# A nanobody against S23 ribosomal protein, substitution by substitution

An aspartate sits in a loop between helices of our target, S23 ribosomal protein, offering both a carboxylate and backbone groups for hydrogen bonding. What should a nanobody place around it?

The target: MAEDFKKLKIWQNAHELMLRVYELTNTFPKEETFNLTSQIRRAATSVSANIAEAQGRYHDAETIHFIYNARGSAEEVRSHLTACIDLDYISKKDFDKLEEEYIGLIKGMNSFIRSIKHKALN

The starting nanobody: QVQLQESGGGTVQPGGSLKLSCSAAPEVIEDVSVLGWFRQAPGQEREFVAGIGWSSGATYYADSVKGRFTISRDNAMNAVYLQMNSVKAEDTAVYYCAAGQNRSLIREASGKDYWGQGTQVTVSS

The two are predicted to dock like this:
């Protein structure tokens, strides 16, 4: 039986952070609807989607590939968050909180990759 | 504990100048992205005057004050200023410092907007 991606902590955290990005960006100026708003939401959604896709893969190399993609999307969110604070779209409090949580998520994905590589050696 | 404190209000002659100041508590600065000024004349609705992005320093003005008023900030002092030049009788109002989360200063209903107590500006000859 394939493991349910919904049970992975990295997926749960990515999903919760994506929902918070959607809520945060509801207040952005309308001119950003098809620019910054859509780009950060797409990147945030891609994090959890790639983690879910990794769980659907048979080979460890494919699994790791999709976690690398998720990590790249998480870094893209961090780049967009930096633009958001520099454009005065979000407060320092909201930026610091989301920045710290996305860094934690990236560390969690790195740990997940290491655990797969260690199993492959055994 | 005072979150936003206005000062500098008073009486000024038409064509004269006045500078308003707003001091923000550090916890307000951490919680907002934009600060600015609104005003309310007797019998009128409160209206936007000017705003400034805290991080970028970008400025925004109501059409009625463009070219006459200048908003600025001092990040080190957690302060925002409104330089009022070429004042007119219609500038007579209570001026409120306000702070919120985005470029469109948020109306009071958001629950995250901060408002000062107001300072009176009276333009009279």

Every structure here comes from a model, and every effect on binding is computed from those structures, not measured.

That aspartate is the target's Asp88. At the start, the binder's Ser33 in CDR1 and Trp54, Ser55 and Ser56 in CDR2 hydrogen-bond to it. The binder's Glu30 and Asn102 bond to the target backbone at Lys93 and Thr27, respectively. This design is our current lead, and substitutions carry forward only when a candidate beats the lead.

## V32N+S33V+S56R

What happens if we change CDR1 and CDR2 together? Predicted affinity falls sharply, and the nanobody cannot be placed reliably. Valine lacks the hydroxyl that Ser33 offers the target's Asp88, and arginine is much longer than Ser56, so either could disrupt the hydrogen bonding.

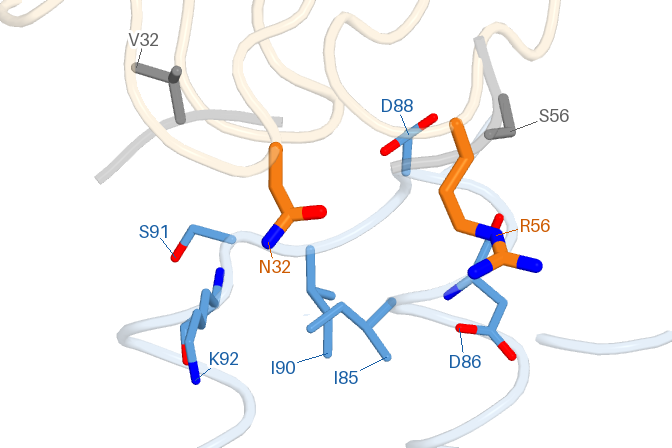
S56R and V32N near target Asp88, Ser91 and Lys92, with old side chains gray, new ones orange and target residues blue. Here and below, any dashes link polar atoms that lie close in one sampled model; the description keeps to bonds found in a majority of the models.

## D31Q+R103L

Can the binder spare two charges? The calculation strongly disfavors this candidate, which has no dependable pose. Asp31 only grazes the target's Ser91 and Lys93, and Arg103 its Glu31, Asp88 and Tyr89. Such light contacts explain little, though longer-range charge attraction may matter.

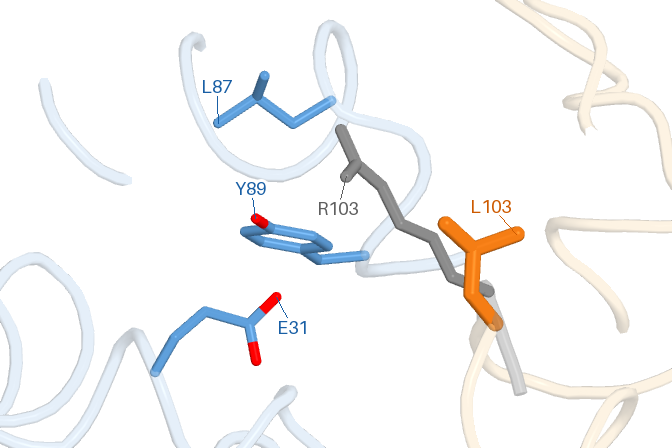
R103L beside target Glu31, Leu87 and Tyr89.

## S55N+S104P+S110G

What comes of replacing three serines? Predicted binding is improved, and this becomes the current lead. Asn55 keeps the backbone bond to the target's Asp88, while its longer amide side chain bonds to Asp88 and the target's Ile85 backbone. Positions 104 and 110 have no persistent contact before or after, making Asn55 a plausible but unproven cause.

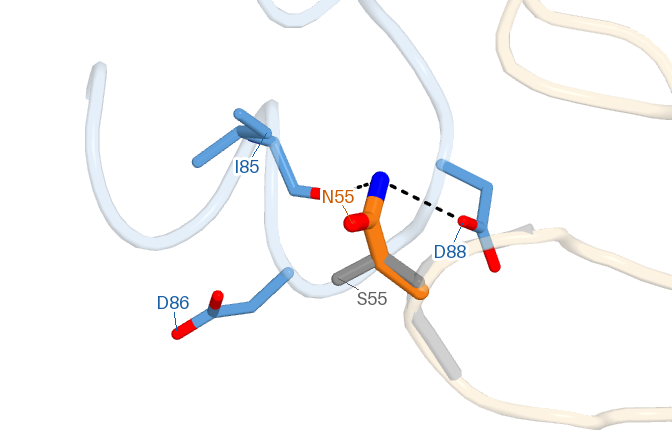
S55N with target Ile85, Asp86 and Asp88.

## E30Q+Q101F+N102W

How do aromatic rings in CDR3 fare alongside a neutral position 30? This candidate is expected to be a much weaker binder. The rings forfeit the hydrogen bonds from Gln101 and Asn102 to the target's Asp94 and Thr27, with little packing in return. The pose shifts, and Gln30's added contacts with target Ser91 and Lys92 apparently cannot compensate.

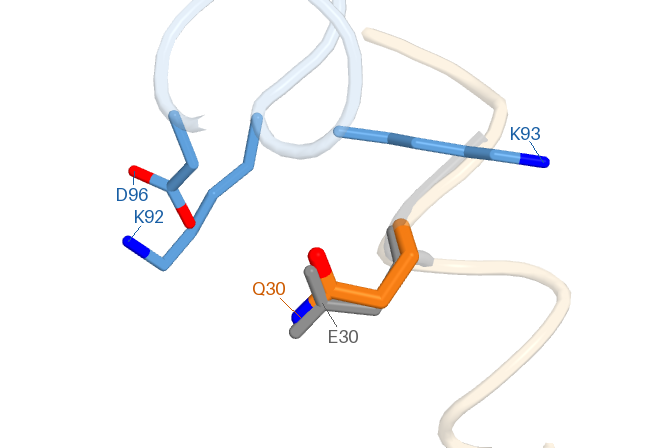
E30Q near target Lys92, Lys93 and Asp96.

## E30D+S33T+Q101R

Suppose we shorten an acid, add a methyl group and introduce arginine? Predicted affinity rises, and all three substitutions carry forward. Asp30 pairs its backbone with the target's Lys92 as well as Lys93. Thr33 retains the bond to target Asp88 and extends its packing to Ile90 and Ser91, as an extra methyl might. These gains seem to outweigh the hydrogen bonds lost at binder positions 101 and 102.

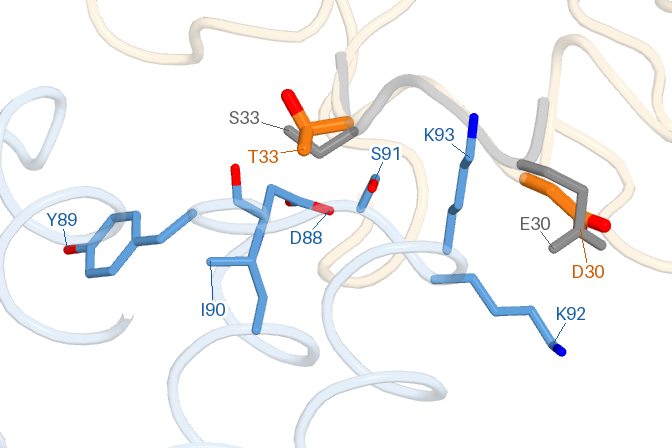
S33T and E30D along the target stretch from Asp88 to Lys93.

## T33A+G53P

What about alanine at 33 with proline at 53? The pair is predicted to be very harmful, and no convincing pose emerges. Alanine removes the hydroxyl and methyl that meet the target's loop, while proline may constrain CDR2 beside target Asp88.

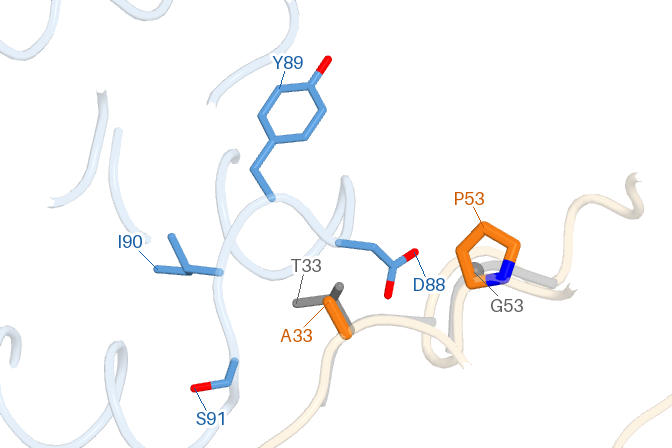
T33A and G53P near target Asp88, Ile90 and Ser91.

## A58K+N102I+A109V

Do positions with little target contact matter? Here predicted binding is reduced. Ile102 loses asparagine's faint contact with target Thr27, and positions 58 and 109 stay unengaged. The binder's Arg101 gains a salt bridge to target Asp94, but Arg103 and Pro104 stop resting against target Asp88 and Pro29, suggesting that CDR3 sits differently.

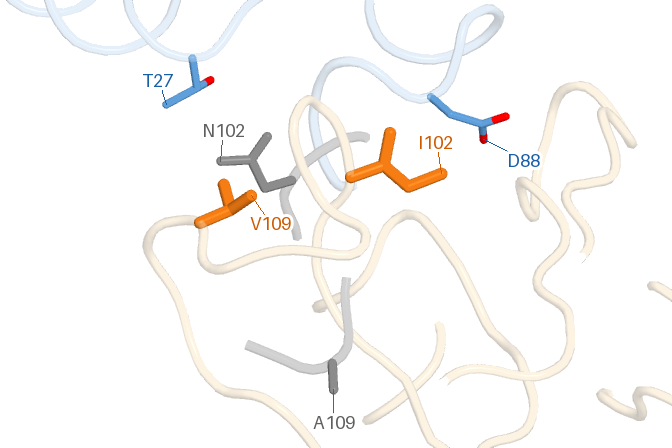
N102I and A109V with target Thr27 and Asp88.

## D31L+N55D+G57T

Can an acid stand in for the amide at 55, with leucine and threonine added elsewhere? Predicted affinity falls steeply, leaving the pose uncertain. Aspartate cannot donate Asn55's hydrogen bond to the target's Ile85 backbone and may repel its Asp88, though the other substitutions could contribute.

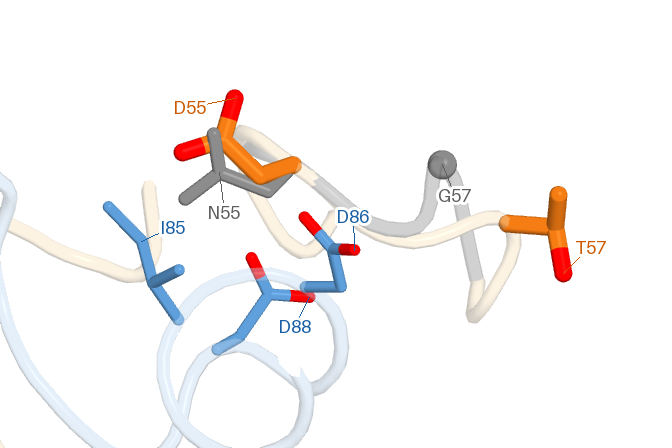
N55D and G57T overlaid on the earlier pose, beside target Ile85, Asp86 and Asp88.

## T33N+S56D

Are polar side chains interchangeable here? This exchange is heavily disfavored by the calculation and yields no reliable placement. Both hydroxyls being replaced bond to the target's Asp88, and Asp56 would probably bring a like charge beside it.

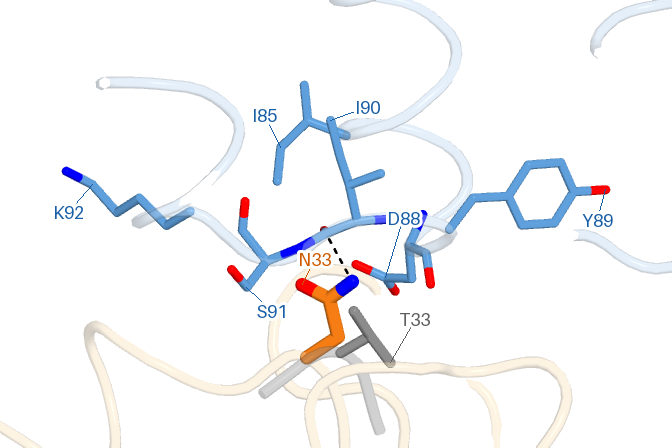
T33N near target Asp88, Ile90 and Ser91.

## V32R+N55H+N102D

What if histidine takes position 55, accompanied by two new charges? Predicted binding is greatly reduced, with no settled pose. The ring may not fit where Asn55 nestles against target Ile85 and Asp86. Val32 and Asn102 only brush the target, but their replacements may share the blame.

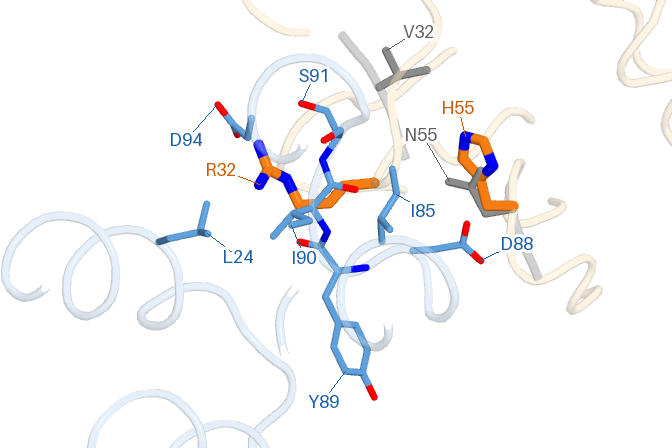
N55H and V32R overlaid on the earlier pose, near target Ile85, Asp88 and Ser91.

## D30Y+S56D+G57S

How does a tyrosine in CDR1 combine with a more polar CDR2? We expect a far weaker binder. Tyr30 lies against the target's Lys92 and Lys93 and bonds to its Asp96, but loses the backbone bond to Lys92. Asp56 replaces serine's side-chain bond to target Asp88 with a nearby like charge, a probable penalty.

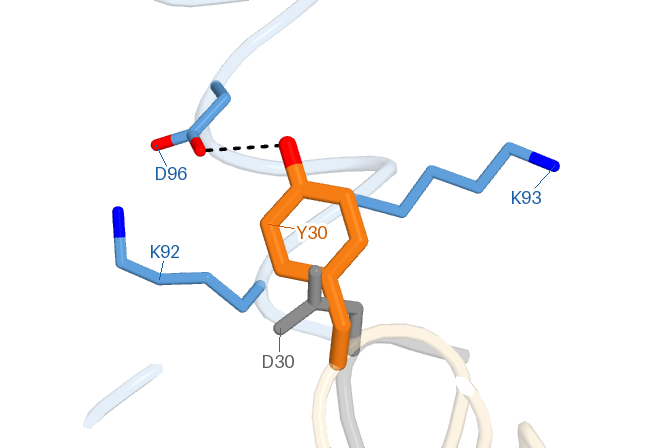
D30Y beside target Lys92, Lys93 and Asp96.

## G53S+G57K

Can these CDR2 glycines accept side chains? Adding this pair is predicted to be highly harmful. Ser53 presses against the target's Asp88, Lys57 finds no lasting contact, and the binder's Asn55 shifts its packing from target Ile85 to Asp88. Glycine's small size and backbone freedom may let the loop seat properly.

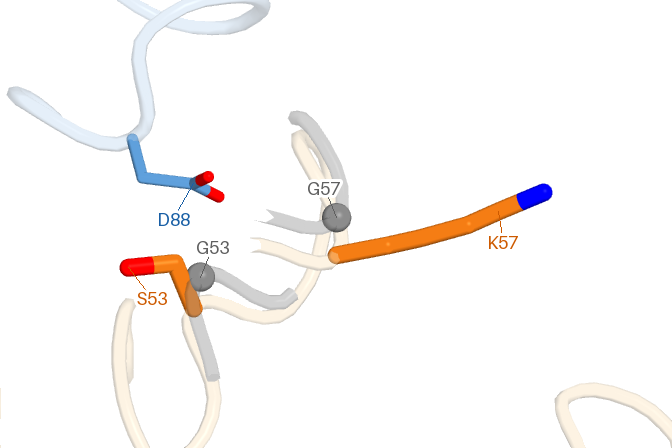
G53S and G57K around target Asp88.

## D31H+T33F

Is there room for rings in CDR1? Predicted affinity drops a long way, and no trustworthy pose is found. Phenylalanine cannot reproduce Thr33's bond to the target's Asp88 backbone and may crowd the site. His31's share is unknown.

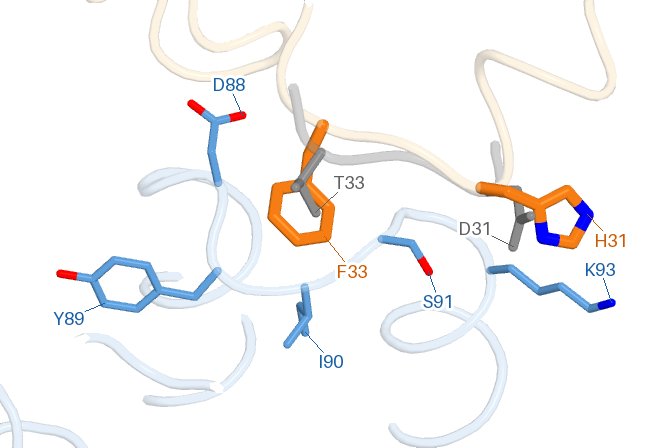
T33F and D31H near target Asp88, Ile90 and Lys93.

## S56N+R103D

What follows from an amide at 56 and a charge reversal at 103? The candidate is strongly disfavored by the calculation. Asn56 keeps the backbone bond to target Asp88 but loses the side-chain bond. Asp103 gives up arginine's packing against target Asp88 and Tyr89, perhaps through repulsion, and binder packing against target Ile85 and Pro29 also disappears.

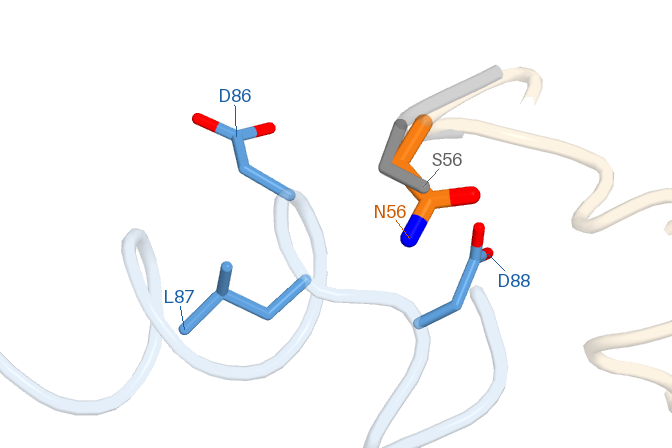
S56N with target Asp86, Leu87 and Asp88.

## N102I+K112M

And if isoleucine returns to 102, now with methionine at 112? The pair is predicted to be helpful and joins the current lead. Ile102 rests against the target's Thr27, position 112 remains unengaged, and the binder's Thr33 loses its packing with target Ser91. Since N102I also appears in a disfavored candidate, any benefit from it probably depends on its companions.

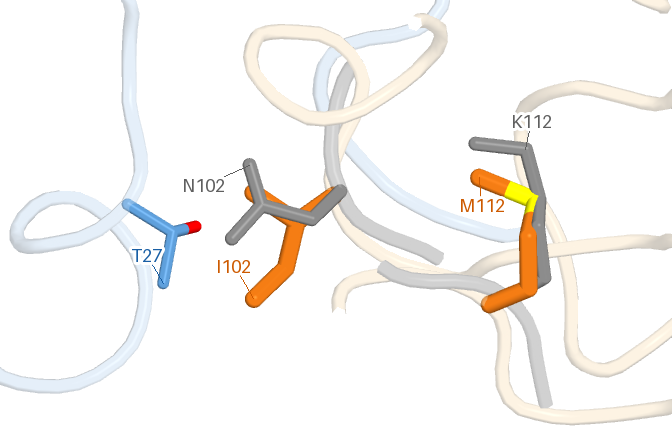
N102I and K112M with target Thr27.

## V32A+G53V

What if we shrink position 32 and enlarge 53? Predicted binding is severely reduced, and the pose is unresolved. Both original residues touch the target only lightly, but valine at 53 may crowd the target's Asp88, consistent with the proline and serine candidates.

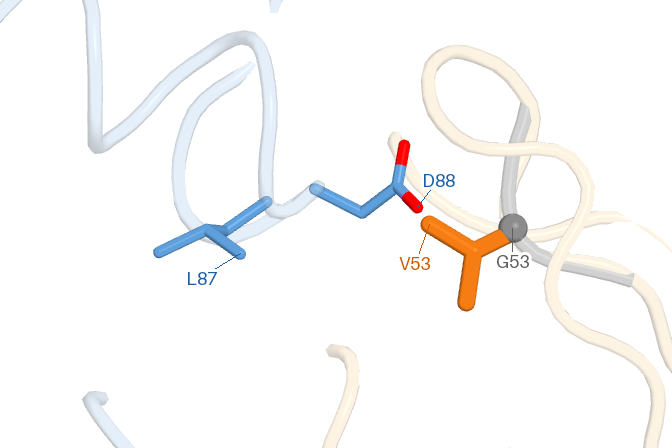
G53V overlaid on the earlier pose, beside target Leu87 and Asp88.

## E30D+S33T+S55N+Q101R+N102I+S104P+S110G+K112M

The best design overall carries these substitutions. Its modelled interface is confident, and it is expected to be a much stronger binder than the start.

Its sequence: QVQLQESGGGTVQPGGSLKLSCSAAPEVIDDVTVLGWFRQAPGQEREFVAGIGWNSGATYYADSVKGRFTISRDNAMNAVYLQMNSVKAEDTAVYYCAAGRIRPLIREAGGMDYWGQGTQVTVSS

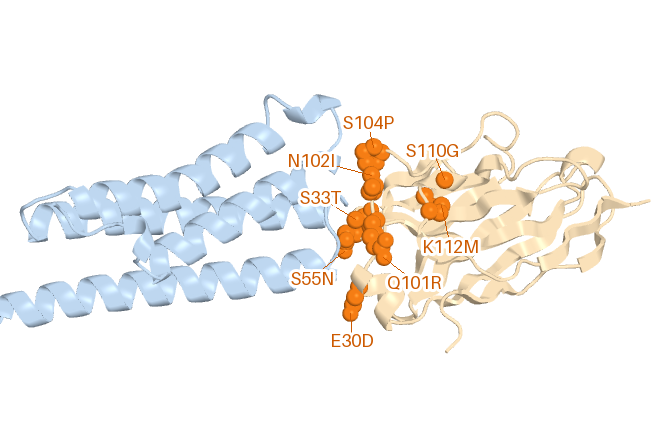
The final complex, with the target pale blue, the binder pale orange and side chains that differ from the start as orange spheres.

So what does this target want? The predictions favor compact, neutral hydrogen-bond donors around its Asp88: the binder's Asn55 and Ser56, supported by the Trp54 backbone and flanked by glycines at 53 and 57. In CDR1, they favor a small threonine at 33 against target Asp88 and Ile90, and Asp30 pairing its backbone with target Lys92 and Lys93. In CDR3, Arg103 bonds to the target's Leu87 backbone and lies along its Asp88 and Tyr89, while nonpolar Ile102 and Pro104 meet target Thr27 and Pro29.

The predictions disfavor candidates with acids at binder positions 55, 56 or 103, bulk at 33, rings at 101 and 102, or replacements for Asp31, Gly53 or Gly57. Because the substitutions always come in groups, each single-position preference remains an inference.